# Substitutions in a minibinder against a Bacillota pathogenicity locus protein

The binder covers a mixed surface on its target, the pathogenicity locus protein from Bacillota (possibly a single domain of it): a lysine-bearing helix, a loop with acidic residues, and two adjacent tryptophans.

Target sequence: MSDLRNVPGIGAKKEQELMEMGYDSLESLKSADPDELYFRACMKESCQLDKCVLYAFRCAVAYANDPDPDPTKYRWWYFCDKDQTKKEGKAK

The 81-residue minibinder meets this surface with helix 2, helix 3 and the loop between them.

Starting binder sequence: PSEALRRFARTLERLERMLERYAELVEPAHRRIVYKMIAYVRGEDPDTRFDLDDDDYLRGHIDFLNDVIEEIREGRRRRNQ

Modelled complex:
Amino acid sequence: MSDLRNVPGIGAKKEQELMEMGYDSLESLKSADPDELYFRACMKESCQLDKCVLYAFRCAVAYANDPDPDPTKYRWWYFCDKDQTKKEGKAK
Amino acid sequence: PSEALRRFARTLERLERMLERYAELVEPAHRRIVYKMIAYVRGEDPDTRFDLDDDDYLRGHIDFLNDVIEEIREGRRRRNQ
Repeated sequence: MSDLRNVPGIGAKKEQELMEMGYDSLESLKSADPDELYFRACMKESCQLDKCVLYAFRCAVAYANDPDPDPTKYRWWYFCDKDQTKKEGKAK
Repeated sequence: PSEALRRFARTLERLERMLERYAELVEPAHRRIVYKMIAYVRGEDPDTRFDLDDDDYLRGHIDFLNDVIEEIREGRRRRNQ
């Protein structure tokens, strides 16, 4: 069992997937791109995974890059696609 | 089915019933996630896989659903005050 399991929402299967992708610790996870992790997971399963998997990867990478993480700030749904407003699209 | 899966299904069903009346009390992004889960459970999104055999993943989803239920409860309390 690795320190990847310290991330809220990362269980045994996601830990194994990350390790198979070459990320066996929080230190190694710091440089990961959550979108790339999601796409590689989808390729492994040969299907589109639910987007909450992407949100969990975003959460995990953010956690790994926080030098003193507060676990209550790392809930995967805090990393969802909230509002596609101001950057490119229109707000409605 | 695992205990986590059964609990997930019951919690989702409860929230689905609450959303029939109180959807506007839930943040839109959270509502979209819940509706996607409902669609997946009903087989209405066959191209998407939801990982129902990872109990830690399911427990994280139960926590999310309970957080949304609390959003509704808080919104209802504000209306009653």

Every structure and binding outcome here comes from computational prediction rather than measurement. Each design is built on and compared with the current lead, initially the starting binder.

## H30Y

What happens when tyrosine replaces His30 in binder helix 2?

Prediction: The modelled interaction gets stronger, and this design becomes the current lead. Histidine rests against target Trp77, whereas the longer tyrosine also reaches target Cys80 and hydrogen-bonds to Lys82. That reach may outweigh the contact lost between binder Met37 and target Trp76.

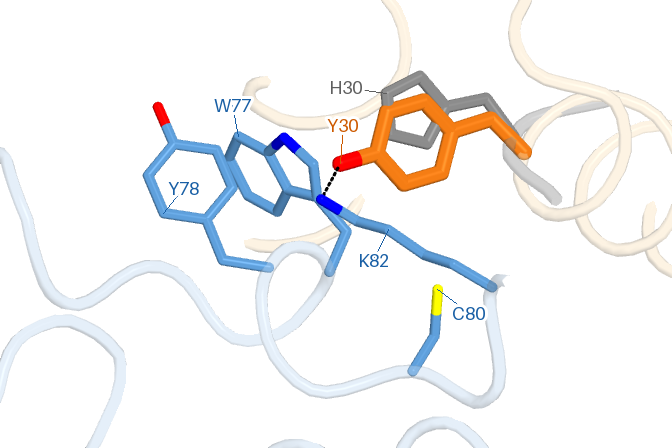
H30Y, with the old side chain gray, the new one orange, and target Trp77, Tyr78, Cys80 and Lys82 blue. Throughout, dashed lines are the polar contacts of just the one model drawn; the discussion ignores those that don't recur across predictions.

## A29L and Y57W

How do larger side chains fare in both contacting helices?

Prediction: The design greatly underperforms in silico and is dropped. Binder position 29 shifts from target Lys82 to Cys80. Trp57 only grazes target Lys14, where tyrosine also brushes Asp50 and Val53. Binder Tyr30 loses its hydrogen bond and Ile33 leaves target Cys80, suggesting a disturbed fit despite new salt bridges elsewhere.

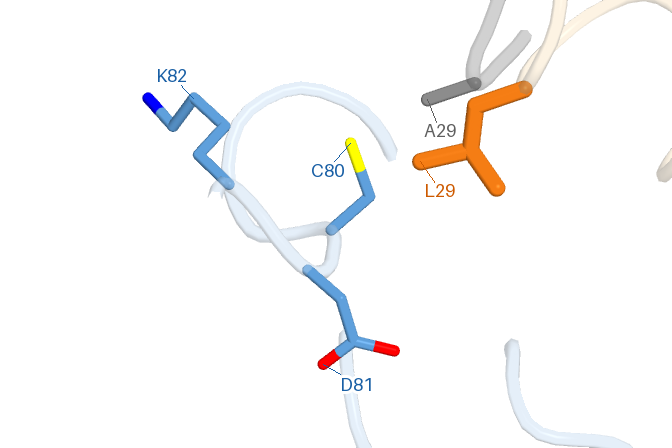
A29L beside target Cys80, Asp81 and Lys82.

## A29H and F64I

What if binder Ala29 becomes histidine and Phe64 isoleucine?

Prediction: This pair is expected to hurt badly and is discarded. In the current lead, Ala29 touches target Lys82, and Phe64 in helix 3 lies against both target tryptophans. The variant cannot be placed reliably, so lost aromatic packing is only a possible cause.

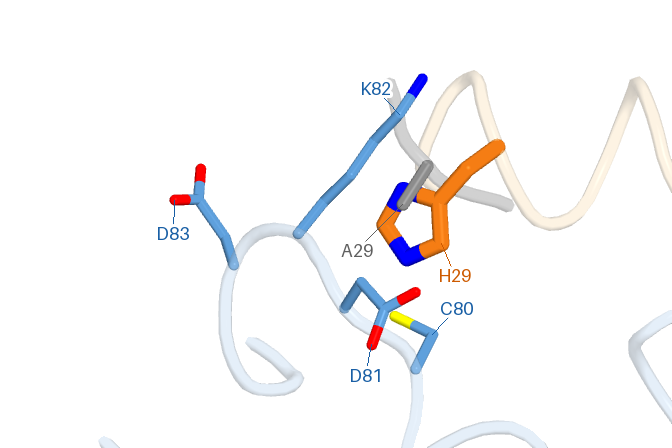
A29H near target Cys80, Asp81, Lys82 and Asp83.

## I33V and F64V

What does valine do at binder positions 33 and 64?

Prediction: The modelled interaction gets much weaker, so the current lead stays. Ile33 in helix 2 normally meets target Tyr55, Trp76 and Cys80, while Phe64 covers the tryptophans. Smaller valines may leave this hydrophobic patch underfilled, though no dependable binding arrangement emerges to show it.

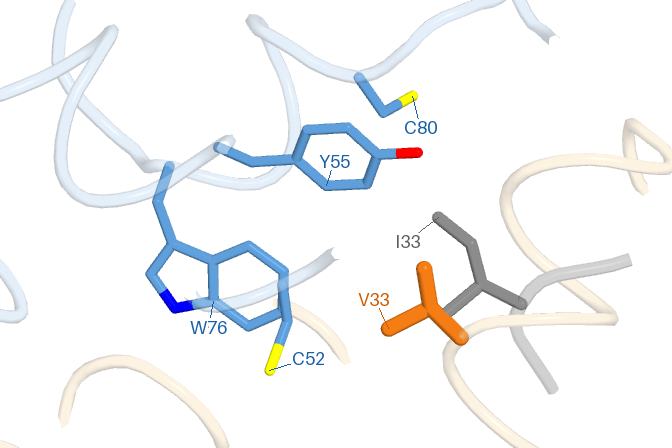
I33V with target Cys52, Tyr55, Trp76 and Cys80.

## R32V, H61R and D63E

How does the binder respond to rearranged charges on its helices?

Prediction: It underperforms in silico, and the substitutions are dropped. Val32 gives up arginine's faint contacts with target Asp81 and Gln84, while Glu63 stays on target Trp77. Arg61 keeps target Cys52 and gains a salt bridge to Asp50 but leaves Trp76, possibly a poor trade.

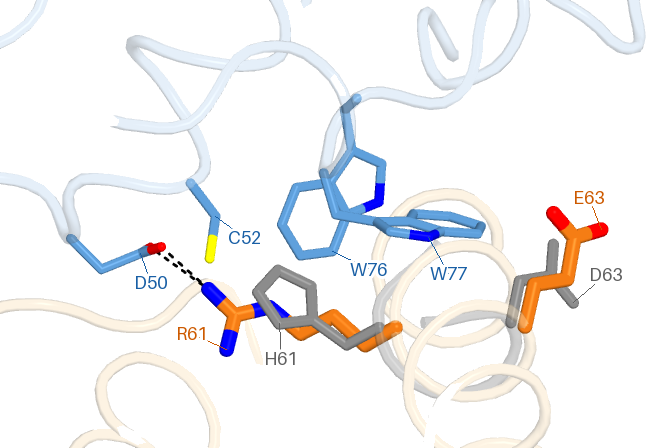
H61R and D63E with target Asp50, Cys52, Trp76 and Trp77.

## T48V, F50Y and L58V

What follows from two substitutions in the binder loop and one in helix 3?

Prediction: Together they are expected to help, and all three enter the current lead. Positions 48 and 50 lie against target Asp50 before and after, and position 58 has no lasting contact. Binder Tyr57 now also presses on Asp50, while Tyr30 loses its hydrogen bond. Tyr50's hydroxyl may suit these polar surroundings, but this design cannot separate the substitutions.

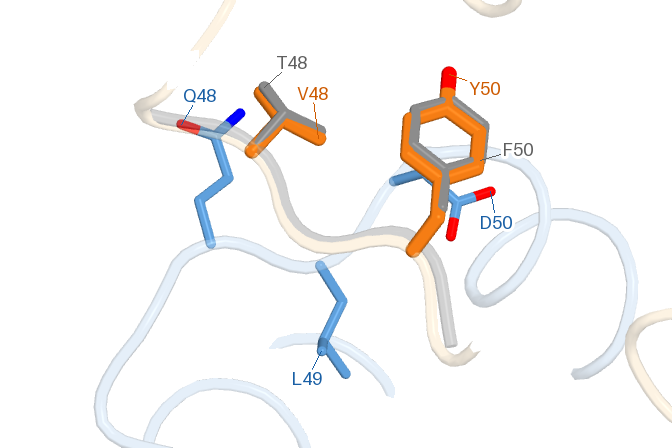
T48V and F50Y beside target Gln48, Leu49 and Asp50.

## G60S and H61L

What comes of placing serine and leucine side by side in binder helix 3?

Prediction: The design outperforms the current lead in silico and replaces it. Position 60 keeps its backbone hydrogen bond to target Trp76, and position 61 still touches target Cys52 and Trp76. Binder Tyr57 shifts its packing from target Asp50 to Val53. Leucine may match its nonpolar neighbors better, and serine may steady the helix relative to glycine.

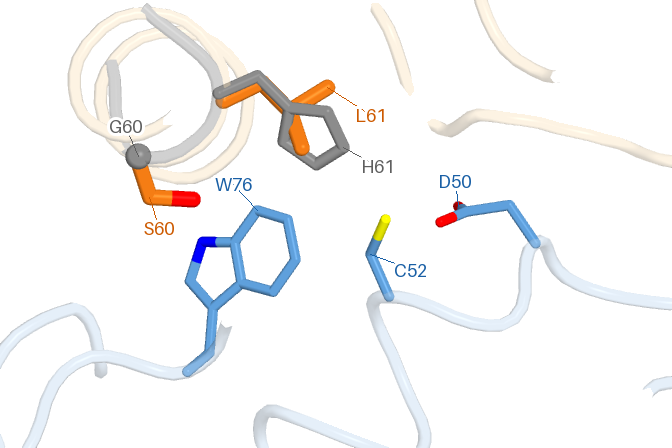
H61L and G60S near target Asp50, Cys52 and Trp76.

## Y57A, S60F and L61Q

What if helix 3 loses one aromatic ring, gains another and takes a glutamine?

Prediction: The modelled interaction gets far weaker, and nothing carries forward. Ala57 loses tyrosine's hydrogen bond to target Asp50 and its contact with Val53. Polar Gln61 hardly reaches leucine's partners, target Cys52 and Trp76. Phe60 adds contacts with target Gly9 and Ile10, apparently without compensating.

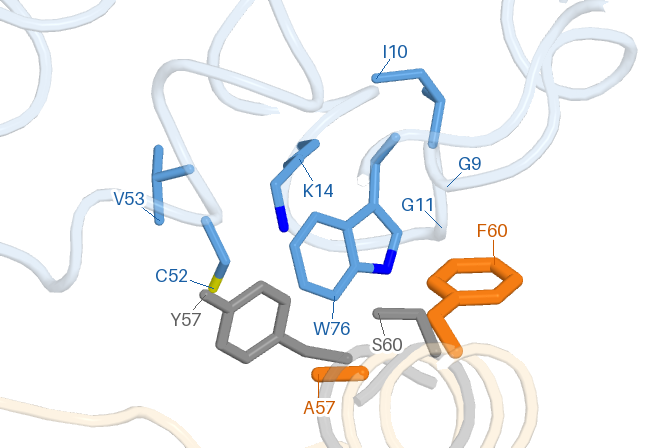
S60F and Y57A with target Gly9, Ile10, Val53 and Trp76.

## R32E

What does reversing the charge at binder position 32 do?

Prediction: The modelled interaction is about unchanged, and Arg32 stays. Glutamate loses arginine's hydrogen bond to the backbone of target Asp81, suggesting that this bond contributes little.

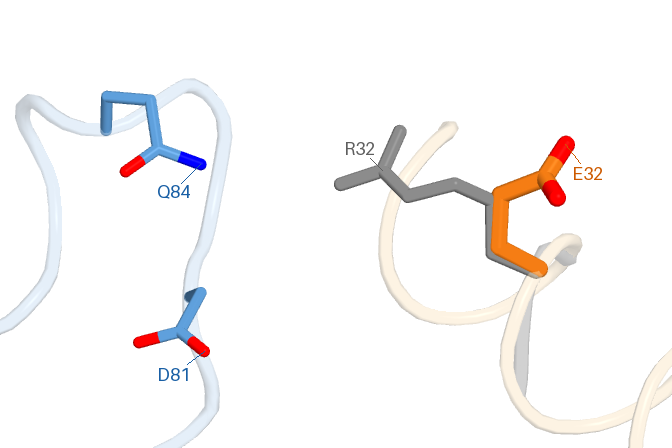
R32E near target Asp81 and Gln84.

## P28N, A29R and D47E

How do two polar replacements in helix 2 fare alongside a longer acid in the loop?

Prediction: The design ties in silico and is not adopted. Asn28 skims target Asp83, and position 47 still only brushes target Gln48. Arg29 adds target Cys80 but brings positive charge near Lys82, which binder Tyr30 stops touching. Gains and losses may cancel.

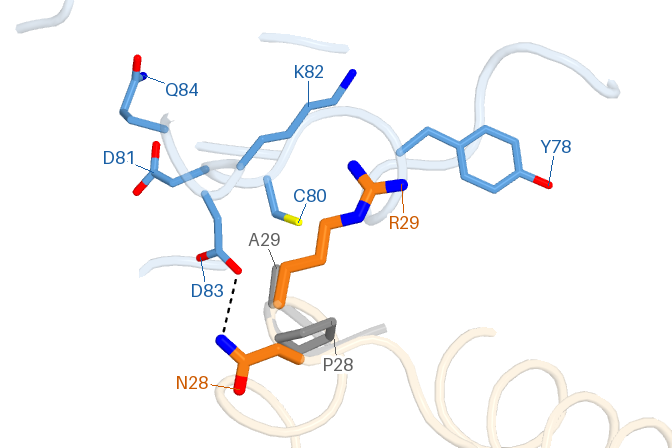
A29R and P28N with target Cys80, Lys82 and Asp83.

## D63S

What happens when binder Asp63 in helix 3 becomes serine?

Prediction: The substitution is expected to make little difference, so Asp63 remains. Both side chains sit against target Trp77, a contact that seems not to need a charge.

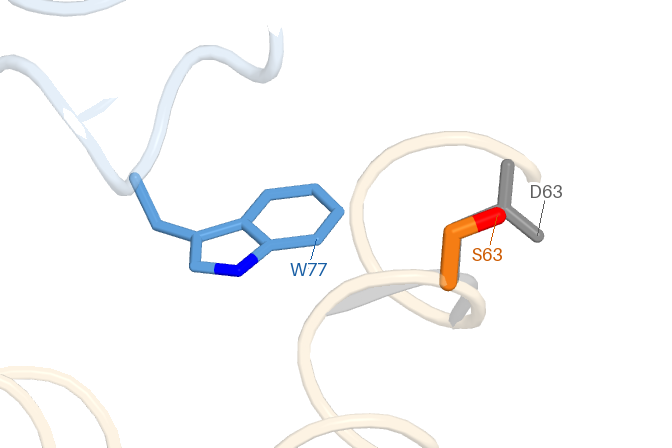
D63S beside target Trp77.

## Y50F

What is the effect of removing the hydroxyl from binder Tyr50?

Prediction: The modelled interaction gets weaker, so tyrosine stays. Either ring touches target Asp50, but binder Ile33, Tyr57 and Leu61 lose target Cys80, Val53 and Cys52, respectively. The hydroxyl may help seat the wider interface, although its local contacts do not show how.

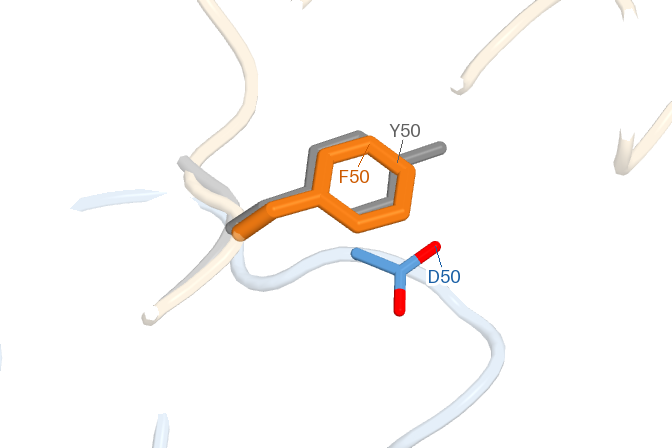
Y50F beside target Asp50.

## Y30H and Y50F

What if both introduced tyrosines revert?

Prediction: The design underperforms by a wide margin in silico and is dropped. His30 keeps target Trp77 but loses Cys80 and Lys82, while Phe50 stays on target Asp50. Binder Ala29 and Ile33 also lose contacts. The decline exceeds that of Y50F alone, suggesting that Tyr30 matters when Tyr50 is absent.

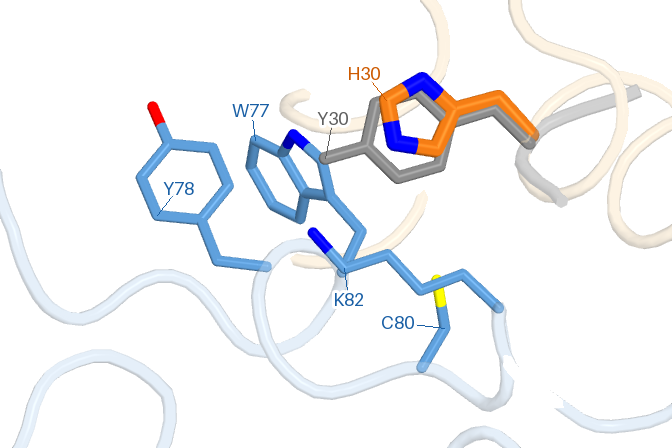
Y30H with target Trp77, Tyr78, Cys80 and Lys82.

## Y30H and D67N

How does histidine at position 30 fare with asparagine in helix 3?

Prediction: The modelled interaction holds about level, and the current lead stands. His30 only grazes the target, and Asn67 touches target Trp77 without aspartate's hydrogen bond. The contacts do not explain why these losses are tolerated.

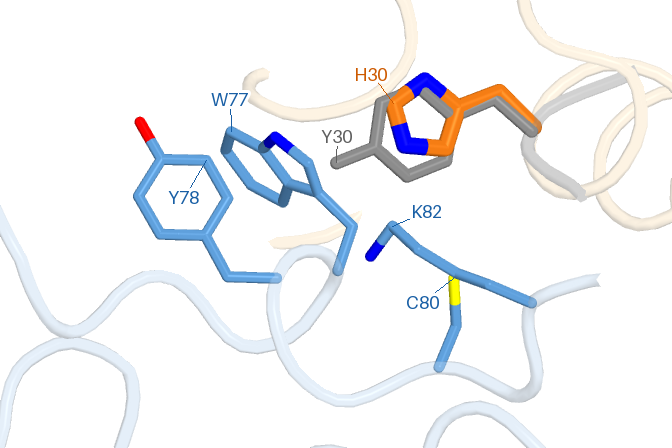
Y30H near target Trp77, Tyr78, Cys80 and Lys82.

## V48I and S60R

What results from enlarging binder Val48 and Ser60?

Prediction: The pair is expected to hurt severely and is discarded. In the current lead, Val48 meets target Asp50 and Ser60 makes a backbone hydrogen bond to target Trp76. Crowding is plausible, but the variant yields no trustworthy placement to inspect.

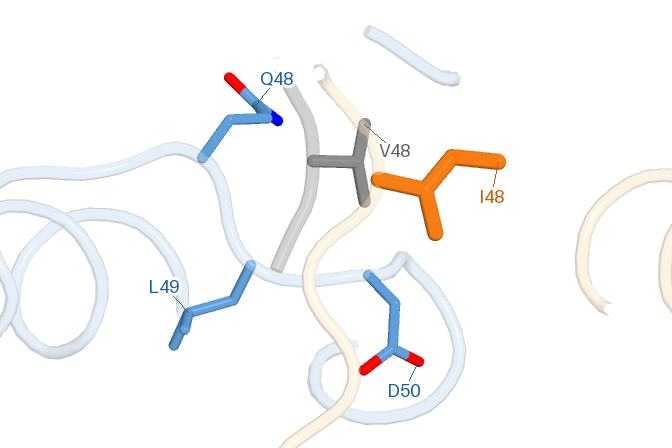
V48I overlaid on the earlier design's pose, with target Gln48, Leu49 and Asp50.

## A29G, R49G and D54N

What if the binder takes two glycines and a neutral amide?

Prediction: The modelled interaction gets much weaker, and the design is set aside. Gly49 keeps the backbone hydrogen bonds to target Gln48 and Asp50 but loses arginine's salt bridge to Glu45 and contact with Cys47. Gly29 leaves target Lys82, and Asn54 loosens from target Lys13. Lost contacts and added flexibility may both contribute.

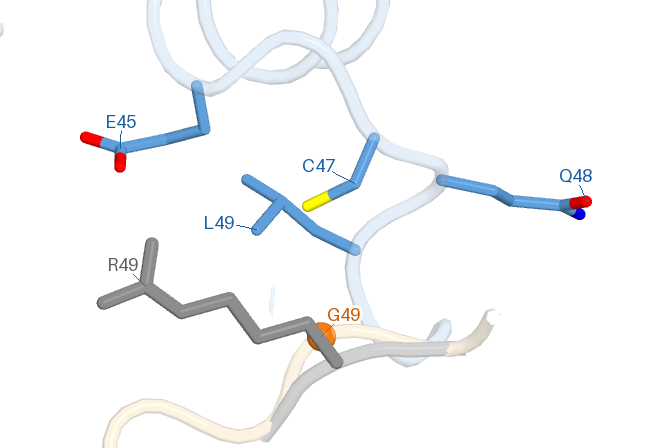
R49G with target Glu45, Cys47, Gln48 and Leu49.

## V48H

How does histidine fare at binder loop position 48?

Prediction: It underperforms in silico, so valine stays. The side chain moves from target Asp50 to Gln48, suggesting that compact valine fits against Asp50 more readily than a ring does.

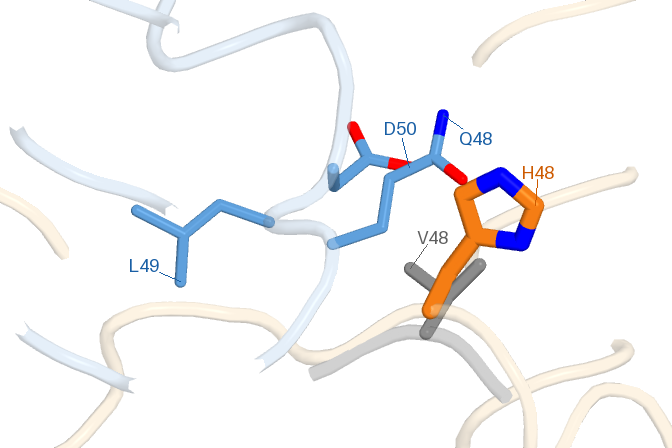
V48H near target Gln48, Leu49 and Asp50.

## Y30S

What happens when binder Tyr30 shrinks to serine?

Prediction: The substitution is expected to be roughly neutral and is not kept. Serine gives up the contacts with target Trp77, Cys80 and Lys82, so they appear dispensable in this background.

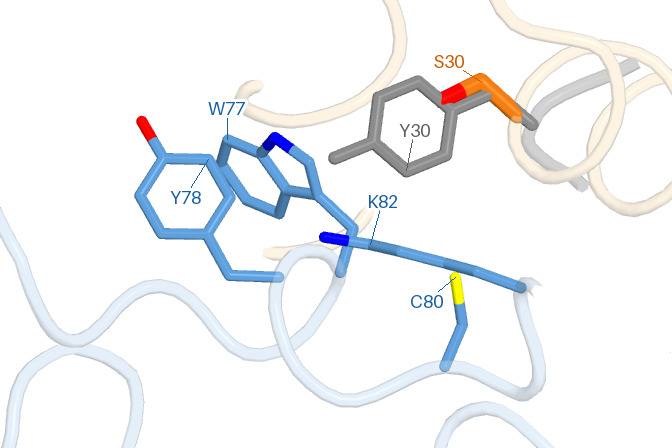
Y30S with target Trp77, Tyr78, Cys80 and Lys82.

## H30Y, T48V, F50Y, L58V, G60S and H61L together

The best design carries these six substitutions. It far outperforms the starting binder in silico, and its interface is predicted with confidence.

Final binder sequence: PSEALRRFARTLERLERMLERYAELVEPAYRRIVYKMIAYVRGEDPDVRYDLDDDDYVRSLIDFLNDVIEEIREGRRRRNQ

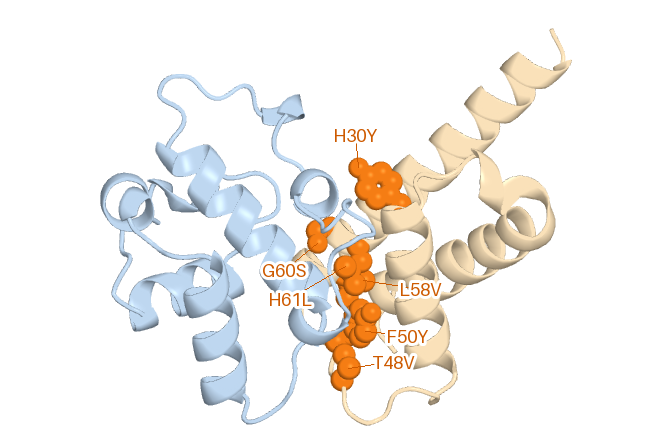
The final complex, with the target pale blue, the binder pale orange and the substituted side chains as orange spheres.

## What this target wants from a binder

The predictions favor hydrophobic cover around target Trp76 and Trp77, supplied by binder Ile33, Leu61 and Phe64, with a small residue at position 60. Along the target's acidic loop, they favor compact Val48, Tyr50 with its hydroxyl, Arg49 paired with target Glu45, and Tyr57 hydrogen-bonded to target Asp50. Single substitutions support the preferences at 48 and 50, while the others are inferred from combined changes.

Binder Tyr30 is expected to help the starting design but is replaceable in the final one, and positions 32 and 63 tolerate the single substitutions tried. The predictions argue against histidine at 48 and phenylalanine at 50. More tentatively, they disfavor shrinking residues 33, 49, 57 or 64, adding bulk at 60, or placing a long polar side chain at 61.